Engineer: An arginine juts from a helix of our target, the bacterial ferric uptake regulation protein, beside a tyrosine and near a serine-bearing loop.

The target sequence: MDRLEKLCVEKGLRMTEPRRVIARVLSTSTDHPDAEELHRRANAQDASISLATVYRTVKLFEDAGIIQAHDFRDGRARYEEVPDEHHDHLINVRTGEVVEFHSEEIEELQELIAKKLGFRLVDHRLELYGVPLKDADKD

The starting minibinder, our first baseline: SRLLKRYYIIDVGRIAHGMSFEEARRYADEIMAELPPDPALEAYLERAMDRIDDLEDIEDRDERTRAKIRQLRRVDEMVAFFARRARRERRQ

Co-folded model of the target and the binder:
Amino acid sequence: MDRLEKLCVEKGLRMTEPRRVIARVLSTSTDHPDAEELHRRANAQDASISLATVYRTVKLFEDAGIIQAHDFRDGRARYEEVPDEHHDHLINVRTGEVVEFHSEEIEELQELIAKKLGFRLVDHRLELYGVPLKDADKD
Amino acid sequence: SRLLKRYYIIDVGRIAHGMSFEEARRYADEIMAELPPDPALEAYLERAMDRIDDLEDIEDRDERTRAKIRQLRRVDEMVAFFARRARRERRQ
């Protein structure tokens, strides 16, 4: 059983065949698709899956804490599984490609700043926006 | 809620009317421009989605698709009703 499907069952969600297809598409999609792209991929596997079904299903998964939505400045919510390990995002502003990264140095600095302000850090969100150095050198 | 209505109407265009995805998006934008907020329509659409969710338990994919098309055609009729009513009220 797919990891995302297993989490859905553990959270008590009713798993119809369309919902299983959408869960599998999400867990195999590493490019942070939006609802319309998820629909295209899911519909290719099961023609009965409609756009409204995809939207309701991702909202259900999001509300259950199984996936998360991001707005990477293009006005579209993009979806991914809630990861086992934390990571941050670097967005290629020319292509919309998302590069996942984790930096222990940034994590330590964030915790230090929160501690200096009198807080224990419980979560953060960091998004970096840039262009590939190869393309920037061509200017 | 507004985004859900838009997606629902896109599905109507694609599935009930046989439109391309681009045609269905334009159709949905036109319909959404004419539909004022209406609690009765909102409640109807929520119940219609619950009925569609129940149809997703149908194991046979073709039977599931036909059942969804029937429900989407009923939704289309109701949305058209509310759109016509809104147009009449604006003329008064």
């Amino acid at each position: 059983m797919d990891r995302l499907e297993k989490l859905c069952v553990e959270k008590g969600l009713r798993m119809t065949e369309p919902r299983r297809v959408i869960a599998r598409v999400l867990s195999t999609s590493t490019d942070h698709p939006d609802a319309e792209e998820l629909h295209r991929r899911a519909n290719a596997q099961d023609a009965s899956i409609s756009l409204a079904t995809v939207y309701r299903t991702v909202k259900l998964f999001e509300d259950a804490g199984i996936i998360q939505a991001h707005d990477f400045r293009d006005g579209r919510a993009r979806y991914e599984e809630v990861p086992d390990e934390h990571h941050d995002h670097l967005i290629n502003v020319r292509t919309g490609e998302v590069v996942e990264f984790h930096s222990e140095e940034i994590e330590e600095l964030q915790e230090l700043i929160a501690k200096k302000l009198g807080f224990r850090l419980v979560d953060h969100r960091l998004e970096l926006y840039g262009v590939p150095l190869k393309d920037a050198d061509k200017d | 809620s507004r985004l859900l209505k838009r997606y629902y109407i896109i599905d109507v265009g694609r599935i009930a009317h046989g439109m391309s995805f681009e045609e269905a998006r334009r159709y949905a934008d036109e319909i959404m421009a004419e539909l004022p907020p209406d609690p009765a329509l909102e409640a109807y659409l929520e119940r219609a989605m619950d009925r569609i969710d129940d149809l997703e338990d149908i194991e046979d994919r073709d039977e599931r698709t036909r059942a969804k098309i029937r429900q989407l055609r009923r939704v289309d009729e109701m949305v058209a009703f509310f759109a016509r009513r809104a147009r009449r009220e604006r003329r008064q």

Analyst: That is target Arg56, which faces the binder's third helix. The first helix lies along target Ser50, Leu51, Ala52 and Tyr55, while the fourth meets the loop around target Asp46 and Ser48. These structures and outcomes are computed, so experiments could show something different.

Engineer: Round one is p.Ile15Tyr/p.Glu56Asp. Binder Ile15 grazes target Ser50; binder Glu56 rests against target Thr16 and Pro18 and hydrogen-bonds to Thr53. Does this mature affinity?

Analyst: Yes, predicted affinity matures, and both mutations enter the baseline. Tyr15 meets target Ser50 and hydrogen-bonds to the Ala47 backbone. Asp56 keeps the packing but gives up target Thr53. Tyrosine's reach and hydroxyl plausibly suit the loop, though neither mutation is isolated.

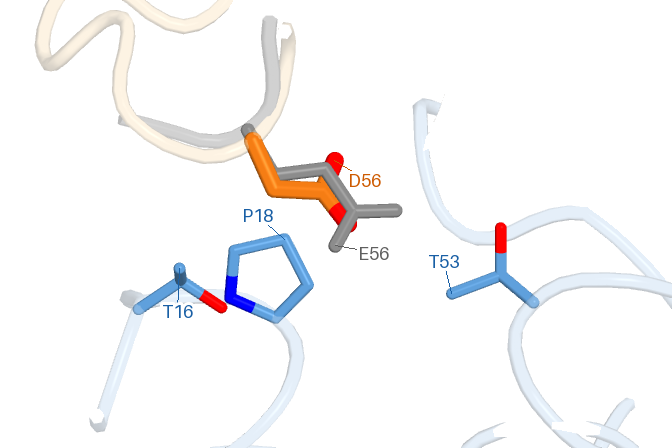
The p.Glu56Asp site, old side chain gray and new orange, with target Thr16, Pro18 and Thr53 in blue. Throughout, dashed lines are the polar contacts of just the one model drawn; some don't hold up in repeat predictions, and the text doesn't count them.

Engineer: In p.Tyr7Phe/p.Phe21Asp, binder Tyr7 lies against target Leu51, Ala52 and Tyr55, while Phe21, on the binder's second helix, currently has no lasting contact. Worth keeping?

Analyst: No, predicted binding declines sharply. Phe7 keeps the same partners and Asp21 has none, so contacts don't explain it. A carboxylate near target Glu36 and Leu51 may be unfavorable.

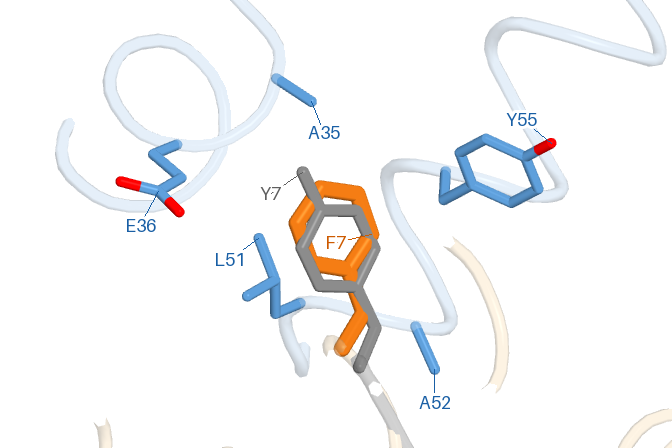
Mutation p.Tyr7Phe beside target Leu51, Ala52 and Tyr55.

Engineer: Does p.Asp11Ser/p.Arg25Ser help or harm? Binder Asp11 hydrogen-bonds to target Ser50 and the backbone of Leu51 and Ala52; binder Arg25 forms a salt bridge with target Glu36.

Analyst: It harms predicted binding severely, leaving no reliable pose. Aspartate probably caps the exposed backbone amides where the target helix begins, which serine may do poorly. Removing the salt bridge could also contribute.

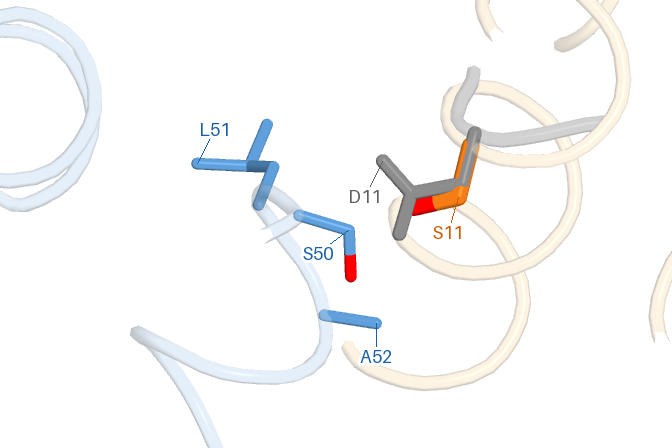
Mutation p.Asp11Ser with target Ser50, Leu51 and Ala52.

Engineer: Verdict on p.Asp11Met/p.Arg14Glu/p.Asp50Leu? Binder Asp11 makes that cap, binder Arg14 has no regular partner, and binder Asp50 pairs with target Arg56.

Analyst: Strongly detrimental in the prediction, and the binder's placement becomes uncertain. Hydrophobic side chains cannot reproduce either aspartate's polar bonds, a likely cause.

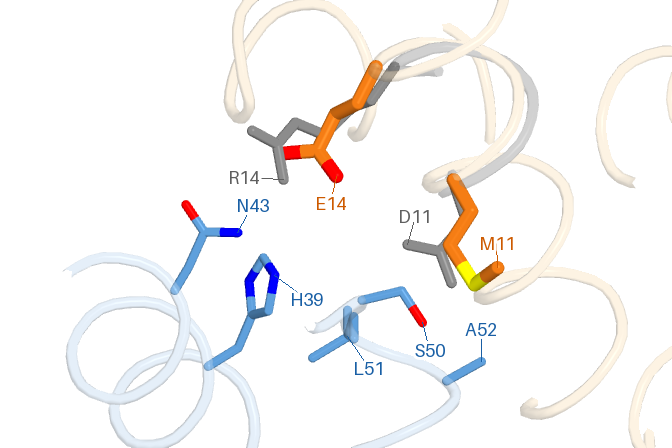
Mutations p.Asp11Met/p.Arg14Glu near target His39, Asn43 and Ser50 through Ala52.

Engineer: Binder Met49 leans on target Arg56 and hydrogen-bonds to it through its own backbone. Would p.Met49Gln mature affinity?

Analyst: No, modelled affinity stays flat, so the baseline stands. Gln49 still touches and hydrogen-bonds to that arginine, apparently an even exchange.

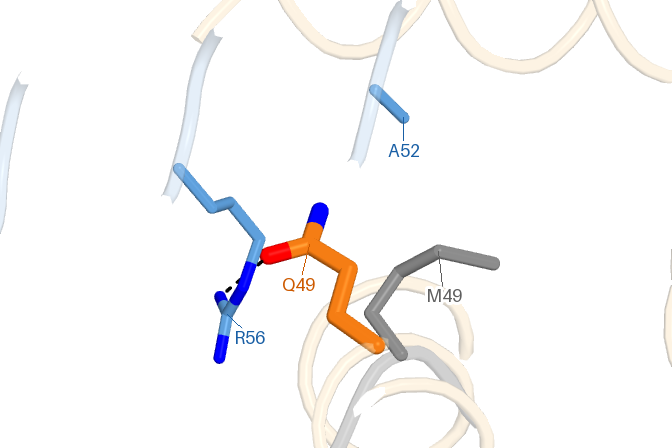
Mutation p.Met49Gln beside target Ala52 and Arg56.

Engineer: Would p.Asp11Ala/p.Glu46Tyr be worth adopting? It replaces the cap and binder Glu46, which has no stable contact here.

Analyst: No, expected binding falls steeply. Ala11 only brushes target Ser50, Tyr46 finds no partner, and binder Ile10 and Met49 lose their packing. The missing cap may loosen the surrounding interface.

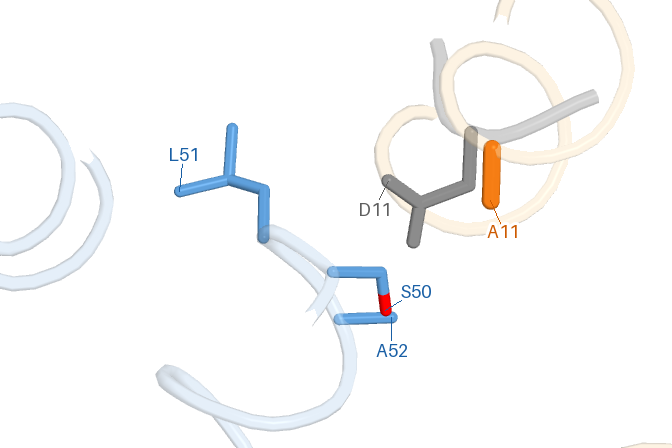
Mutation p.Asp11Ala facing target Ser50, Leu51 and Ala52.

Engineer: Next is p.Leu4Ile/p.Asp53Ala/p.Arg64Met. Binder Leu4 touches target Tyr55 and Arg56, and binder Asp53 pairs with that arginine. Binder Arg64 bridges to target Asp46, hydrogen-bonds to Ser48 and lies against Pro18. Help or harm?

Analyst: Heavy harm is predicted, with no dependable docking. I suspect the removal of salt bridges on separate helices, but cannot divide the blame.

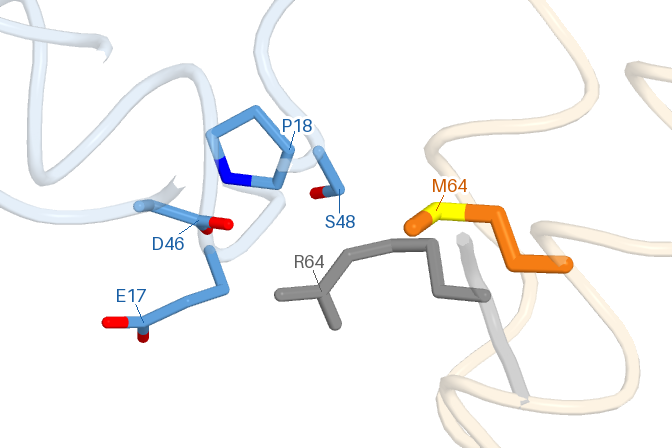
Mutation p.Arg64Met among target Glu17, Pro18, Asp46 and Ser48.

Engineer: Your verdict on p.Leu4Pro/p.Tyr15Arg? Binder Leu4 sits against target Tyr55 and Arg56, and binder Tyr15 holds target Ala47 and Ser50.

Analyst: Very detrimental, as modelled. Arg15 retains the bond to the target Ala47 backbone, but Pro4 reaches only target Tyr55, and binder Asp11 loses its packing against target Leu51. Proline may distort the first helix.

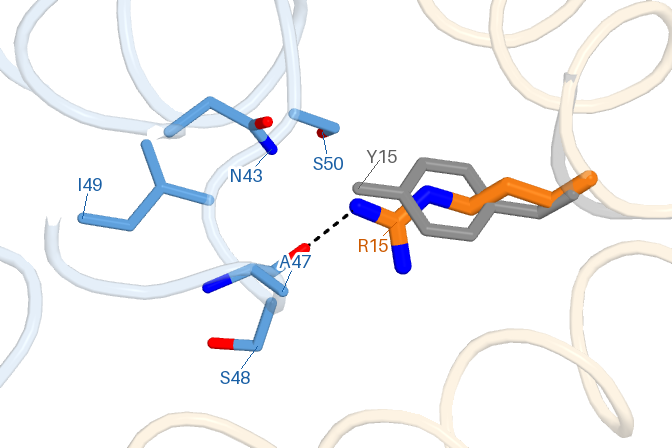
Mutation p.Tyr15Arg with target Asn43 and Ala47 through Ser50.

Engineer: Is p.Met49Val/p.Asp56Asn/p.Arg64Glu affinity-maturing? Binder Met49 contacts target Arg56, binder Asp56 meets target Thr16 and Pro18, and binder Arg64 bonds to target Asp46 and Ser48.

Analyst: No, computed affinity erodes badly, and no trustworthy arrangement emerges. Glu64 would face target Asp46 with a like charge, so repulsion is a plausible contributor.

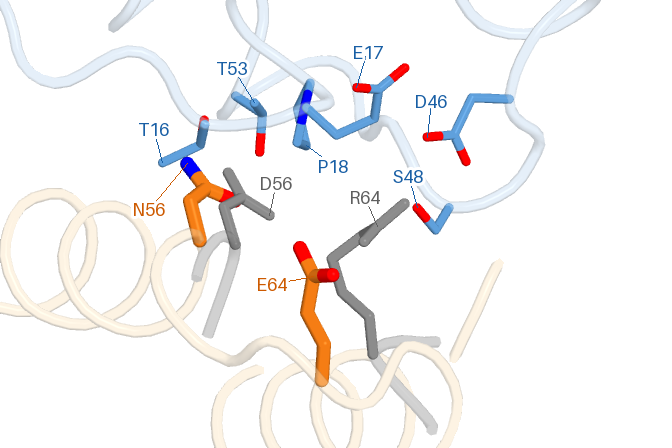
Mutations p.Asp56Asn/p.Arg64Glu near target Thr16, Pro18, Asp46 and Ser48.

Engineer: Then p.Asp11Gln/p.Asp50Pro, replacing the cap and a salt bridge to target Arg56. Should we keep it?

Analyst: No, predicted binding drops greatly and the pose is unresolved. Glutamine is longer than aspartate and uncharged, while proline could kink the third helix; either might be enough.

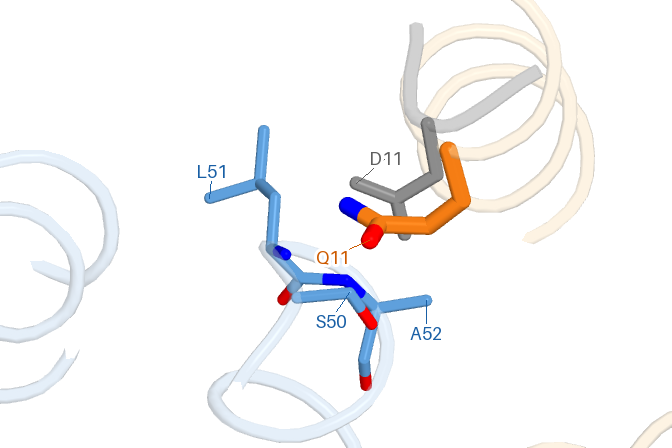
Mutation p.Asp11Gln overlaid on the baseline pose, with target Ser50, Leu51 and Ala52.

Engineer: Plainly, does p.Asp11Val alone help or harm? That aspartate bonds to target Ser50, Leu51 and Ala52.

Analyst: It greatly harms modelled binding, with no convincing placement. This isolates position 11: valine's branched hydrocarbon side chain accepts no hydrogen bonds, presumably leaving those target groups unsatisfied.

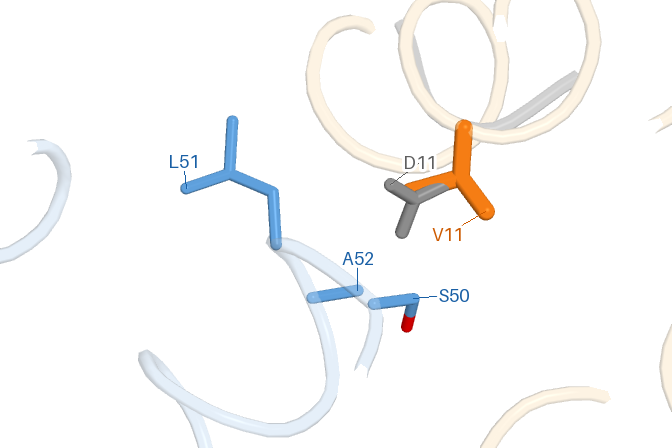
Mutation p.Asp11Val superimposed on the baseline pose beside target Ser50, Leu51 and Ala52.

Engineer: Verdict on p.Leu4Ile/p.Arg14Pro/p.Asp56Thr? Binder Leu4 meets target Tyr55 and Arg56, binder Arg14 lacks a steady partner, and binder Asp56 touches target Thr16 and Pro18.

Analyst: Highly detrimental by prediction, with the complex poorly defined. Even without a target contact to lose, proline at 14 could break the helix carrying binder Asp11, although the other mutations may matter.

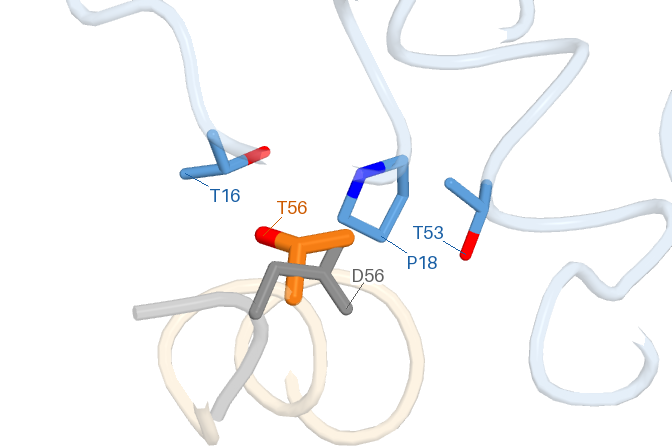
Mutation p.Asp56Thr with target Thr16, Pro18 and Thr53.

Engineer: Does p.Ala16Val/p.Met49Gln/p.Thr65Leu mature affinity? Binder Ala16 has no persistent contact, binder Met49 lies on target Arg56, and binder Thr65 skims target Ser48.

Analyst: Yes, predicted affinity rises, and all three join the baseline. Leu65 settles against target Ala47 and Ser48, Val16 remains unengaged, and Gln49 scarcely reaches target Arg56. Since p.Met49Gln alone is neutral, leucine covering the loop is my leading explanation, though Val16 could contribute.

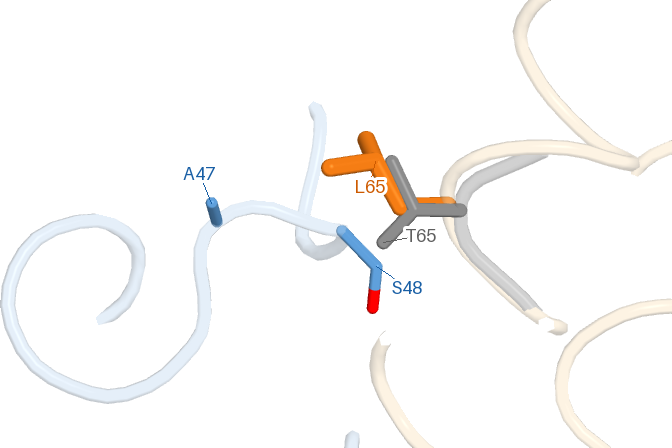
Mutation p.Thr65Leu beside target Ala47 and Ser48.

Engineer: Consider p.Asp11Glu/p.Tyr15Ile. Binder Asp11 still caps the helix, and binder Tyr15 now hydrogen-bonds to target Asn43 as well as Ala47. Worth keeping?

Analyst: No, computed binding declines drastically, without a credible pose. Glutamate preserves the charge, hinting that length matters, but losing tyrosine's bonds confounds that reading.

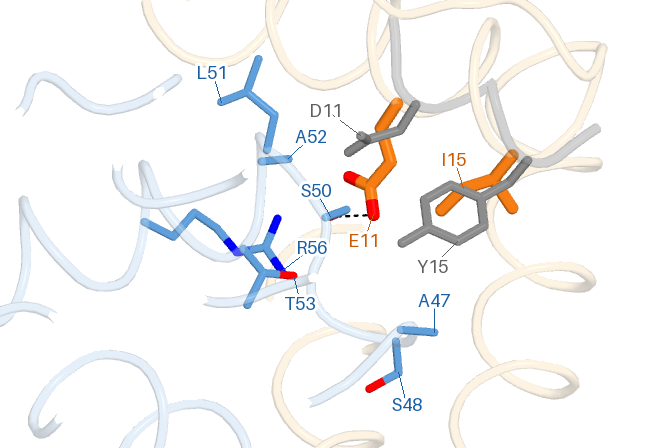
Mutations p.Asp11Glu/p.Tyr15Ile near target Ala47 and Ser50 through Ala52.

Engineer: Tyr8, on the binder's first helix, rests on target Ala52. Does p.Tyr8Gln help or harm?

Analyst: It helps predicted binding and becomes the baseline. Gln8 hardly meets target Ala52, but binder Gln49 now packs there, and binder Glu46 gains a salt bridge and backbone hydrogen bond to target Arg56. Binder Leu4 and Asp53 lose some packing. Removing the bulky ring may let the third helix fit more closely.

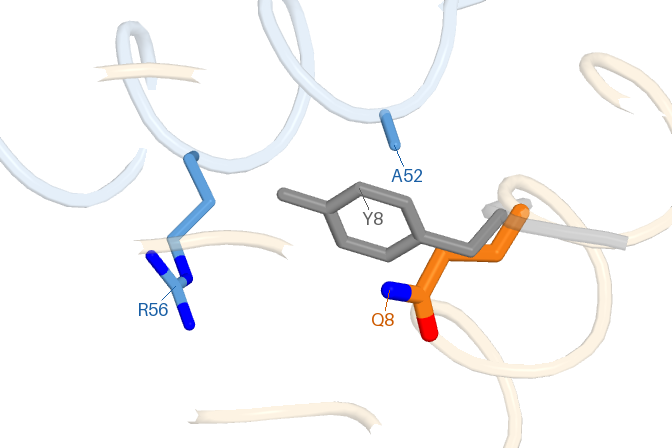
Mutation p.Tyr8Gln with target Ala52 and Arg56.

Engineer: Verdict on p.Leu4Trp/p.Arg25Ile? Binder Leu4 now touches only target Tyr55, and binder Arg25 pairs with target Glu36.

Analyst: Detrimental, as predicted here. Trp4 keeps target Tyr55, but binder Leu3 loses it, and target Glu36 loses its bridges to binder positions 25 and 6. Lost charge pairing and crowding by tryptophan are both plausible.

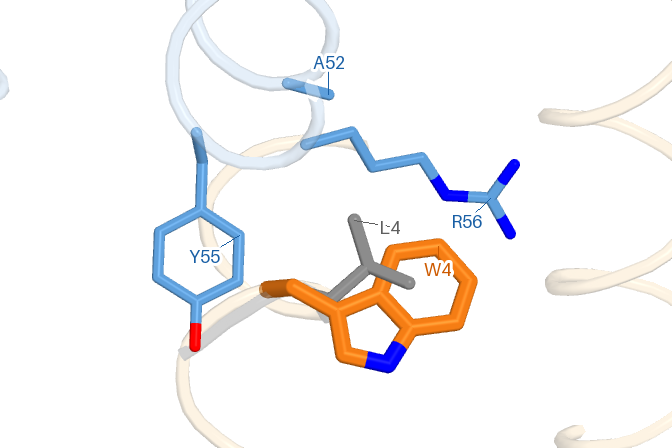
Mutation p.Leu4Trp facing target Ala52, Tyr55 and Arg56.

Engineer: Would p.Leu4Met/p.Glu46Lys/p.Gln49Arg mature affinity? Binder Leu4 contacts target Tyr55; binder Glu46 bridges to target Arg56; binder Gln49 touches target Ala52 and Arg56 and hydrogen-bonds to Thr53.

Analyst: No, expected affinity erodes. Met4 adds packing against target Ala52 and Arg56, but Lys46 disengages and Arg49 puts positive charge beside that arginine. The electrostatic cost probably outweighs the packing.

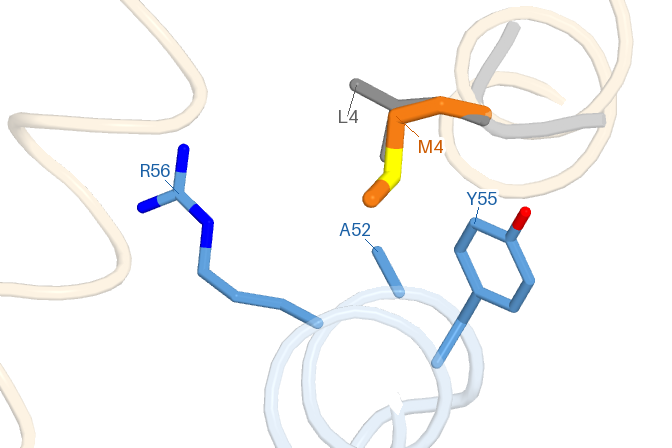
Mutation p.Leu4Met beside target Ala52, Tyr55 and Arg56.

Engineer: In this baseline, binder Phe21 lies against target Glu36 and Leu51. Is p.Phe21Val worth adopting?

Analyst: Not especially; predicted binding barely changes, so Phe21 stays. Val21 loses those contacts, suggesting they contribute little. The earlier decline with Asp21 may therefore reflect its charge or the accompanying p.Tyr7Phe.

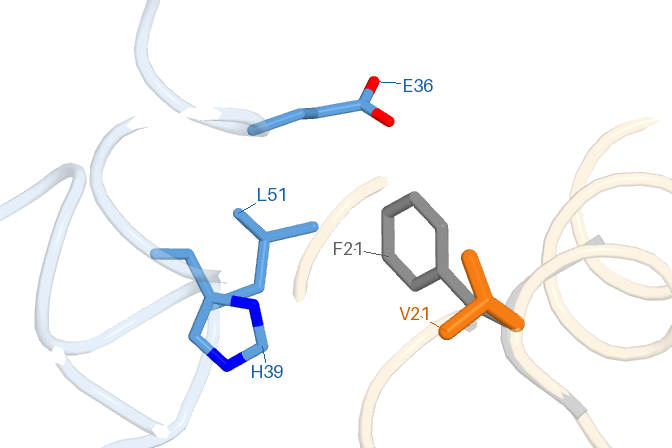
Mutation p.Phe21Val near target Glu36, His39 and Leu51.

Engineer: Does p.Asp56Tyr/p.Leu65Asp help or harm? Binder Asp56 meets target Thr16 and Pro18, and binder Leu65 covers target Ala47 and Ser48.

Analyst: It harms modelled binding. Tyr56 keeps target Pro18 and bonds to the Ser48 backbone, but Asp65 only grazes Ser48, and binder Arg61 releases target Gln45 and Asp46. An acid probably suits this loop less than leucine does, given the nearby target Asp46, though tyrosine's bulk may also interfere.

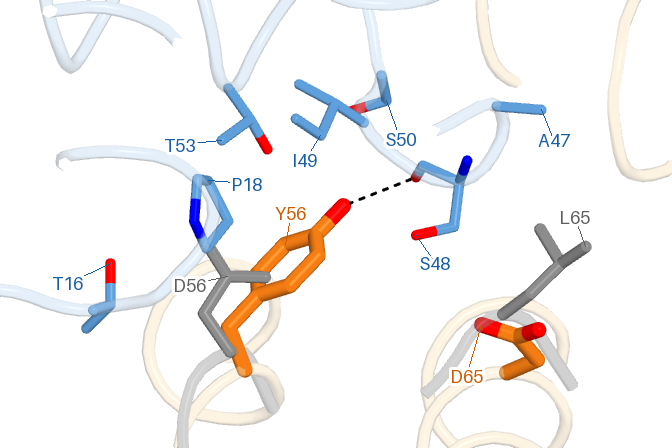
Mutations p.Asp56Tyr/p.Leu65Asp with target Thr16, Pro18, Ala47 and Ser48.

Engineer: Which design ranks best overall?

Analyst: The one carrying p.Tyr8Gln/p.Ile15Tyr/p.Ala16Val/p.Met49Gln/p.Glu56Asp/p.Thr65Leu. Its predicted binding is far better than the start's, with a confidently modelled interface.

Its sequence: SRLLKRYQIIDVGRYVHGMSFEEARRYADEIMAELPPDPALEAYLERAQDRIDDLDDIEDRDERLRAKIRQLRRVDEMVAFFARRARRERRQ

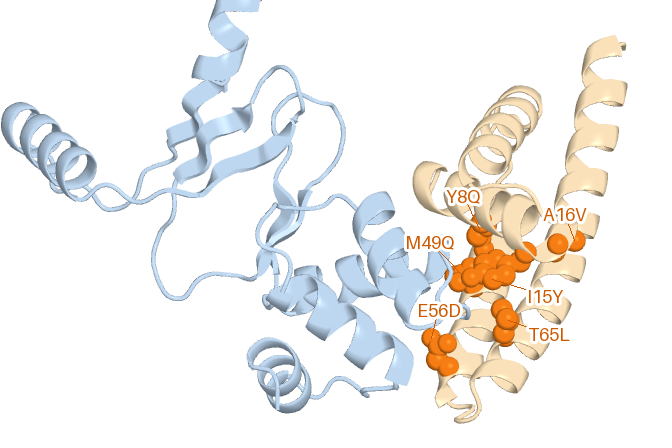
The whole final complex, target pale blue and binder pale orange, with side chains that differ from the start as orange spheres.

Engineer: What does this target want from a binder?

Analyst: The predictions most clearly favor aspartate at binder position 11, bonding to target Ser50 and the Leu51 and Ala52 backbone. Every variant replacing it fares far worse, although only valine appears alone. Around it, binder Leu3, Leu4, Tyr7 and Ile10 supply hydrophobic surface for target Leu51 and Tyr55, while position 8 does better with glutamine than tyrosine.

They also favor complementary charges: binder Glu46, Asp50 and Asp53 around target Arg56, binder Arg61 and Arg64 at target Asp46, and binder Arg6 and Arg25 at target Glu36. The target loop appears to suit a hydrogen-bonding aromatic at binder 15 and a hydrophobic residue at 65, though these charge and loop preferences rest on combined mutations. Binder 21 tolerates valine, and 49 takes methionine or glutamine. The predictions discourage positive charge beside target Arg56, acids facing target Asp46, and prolines within the contacting helices.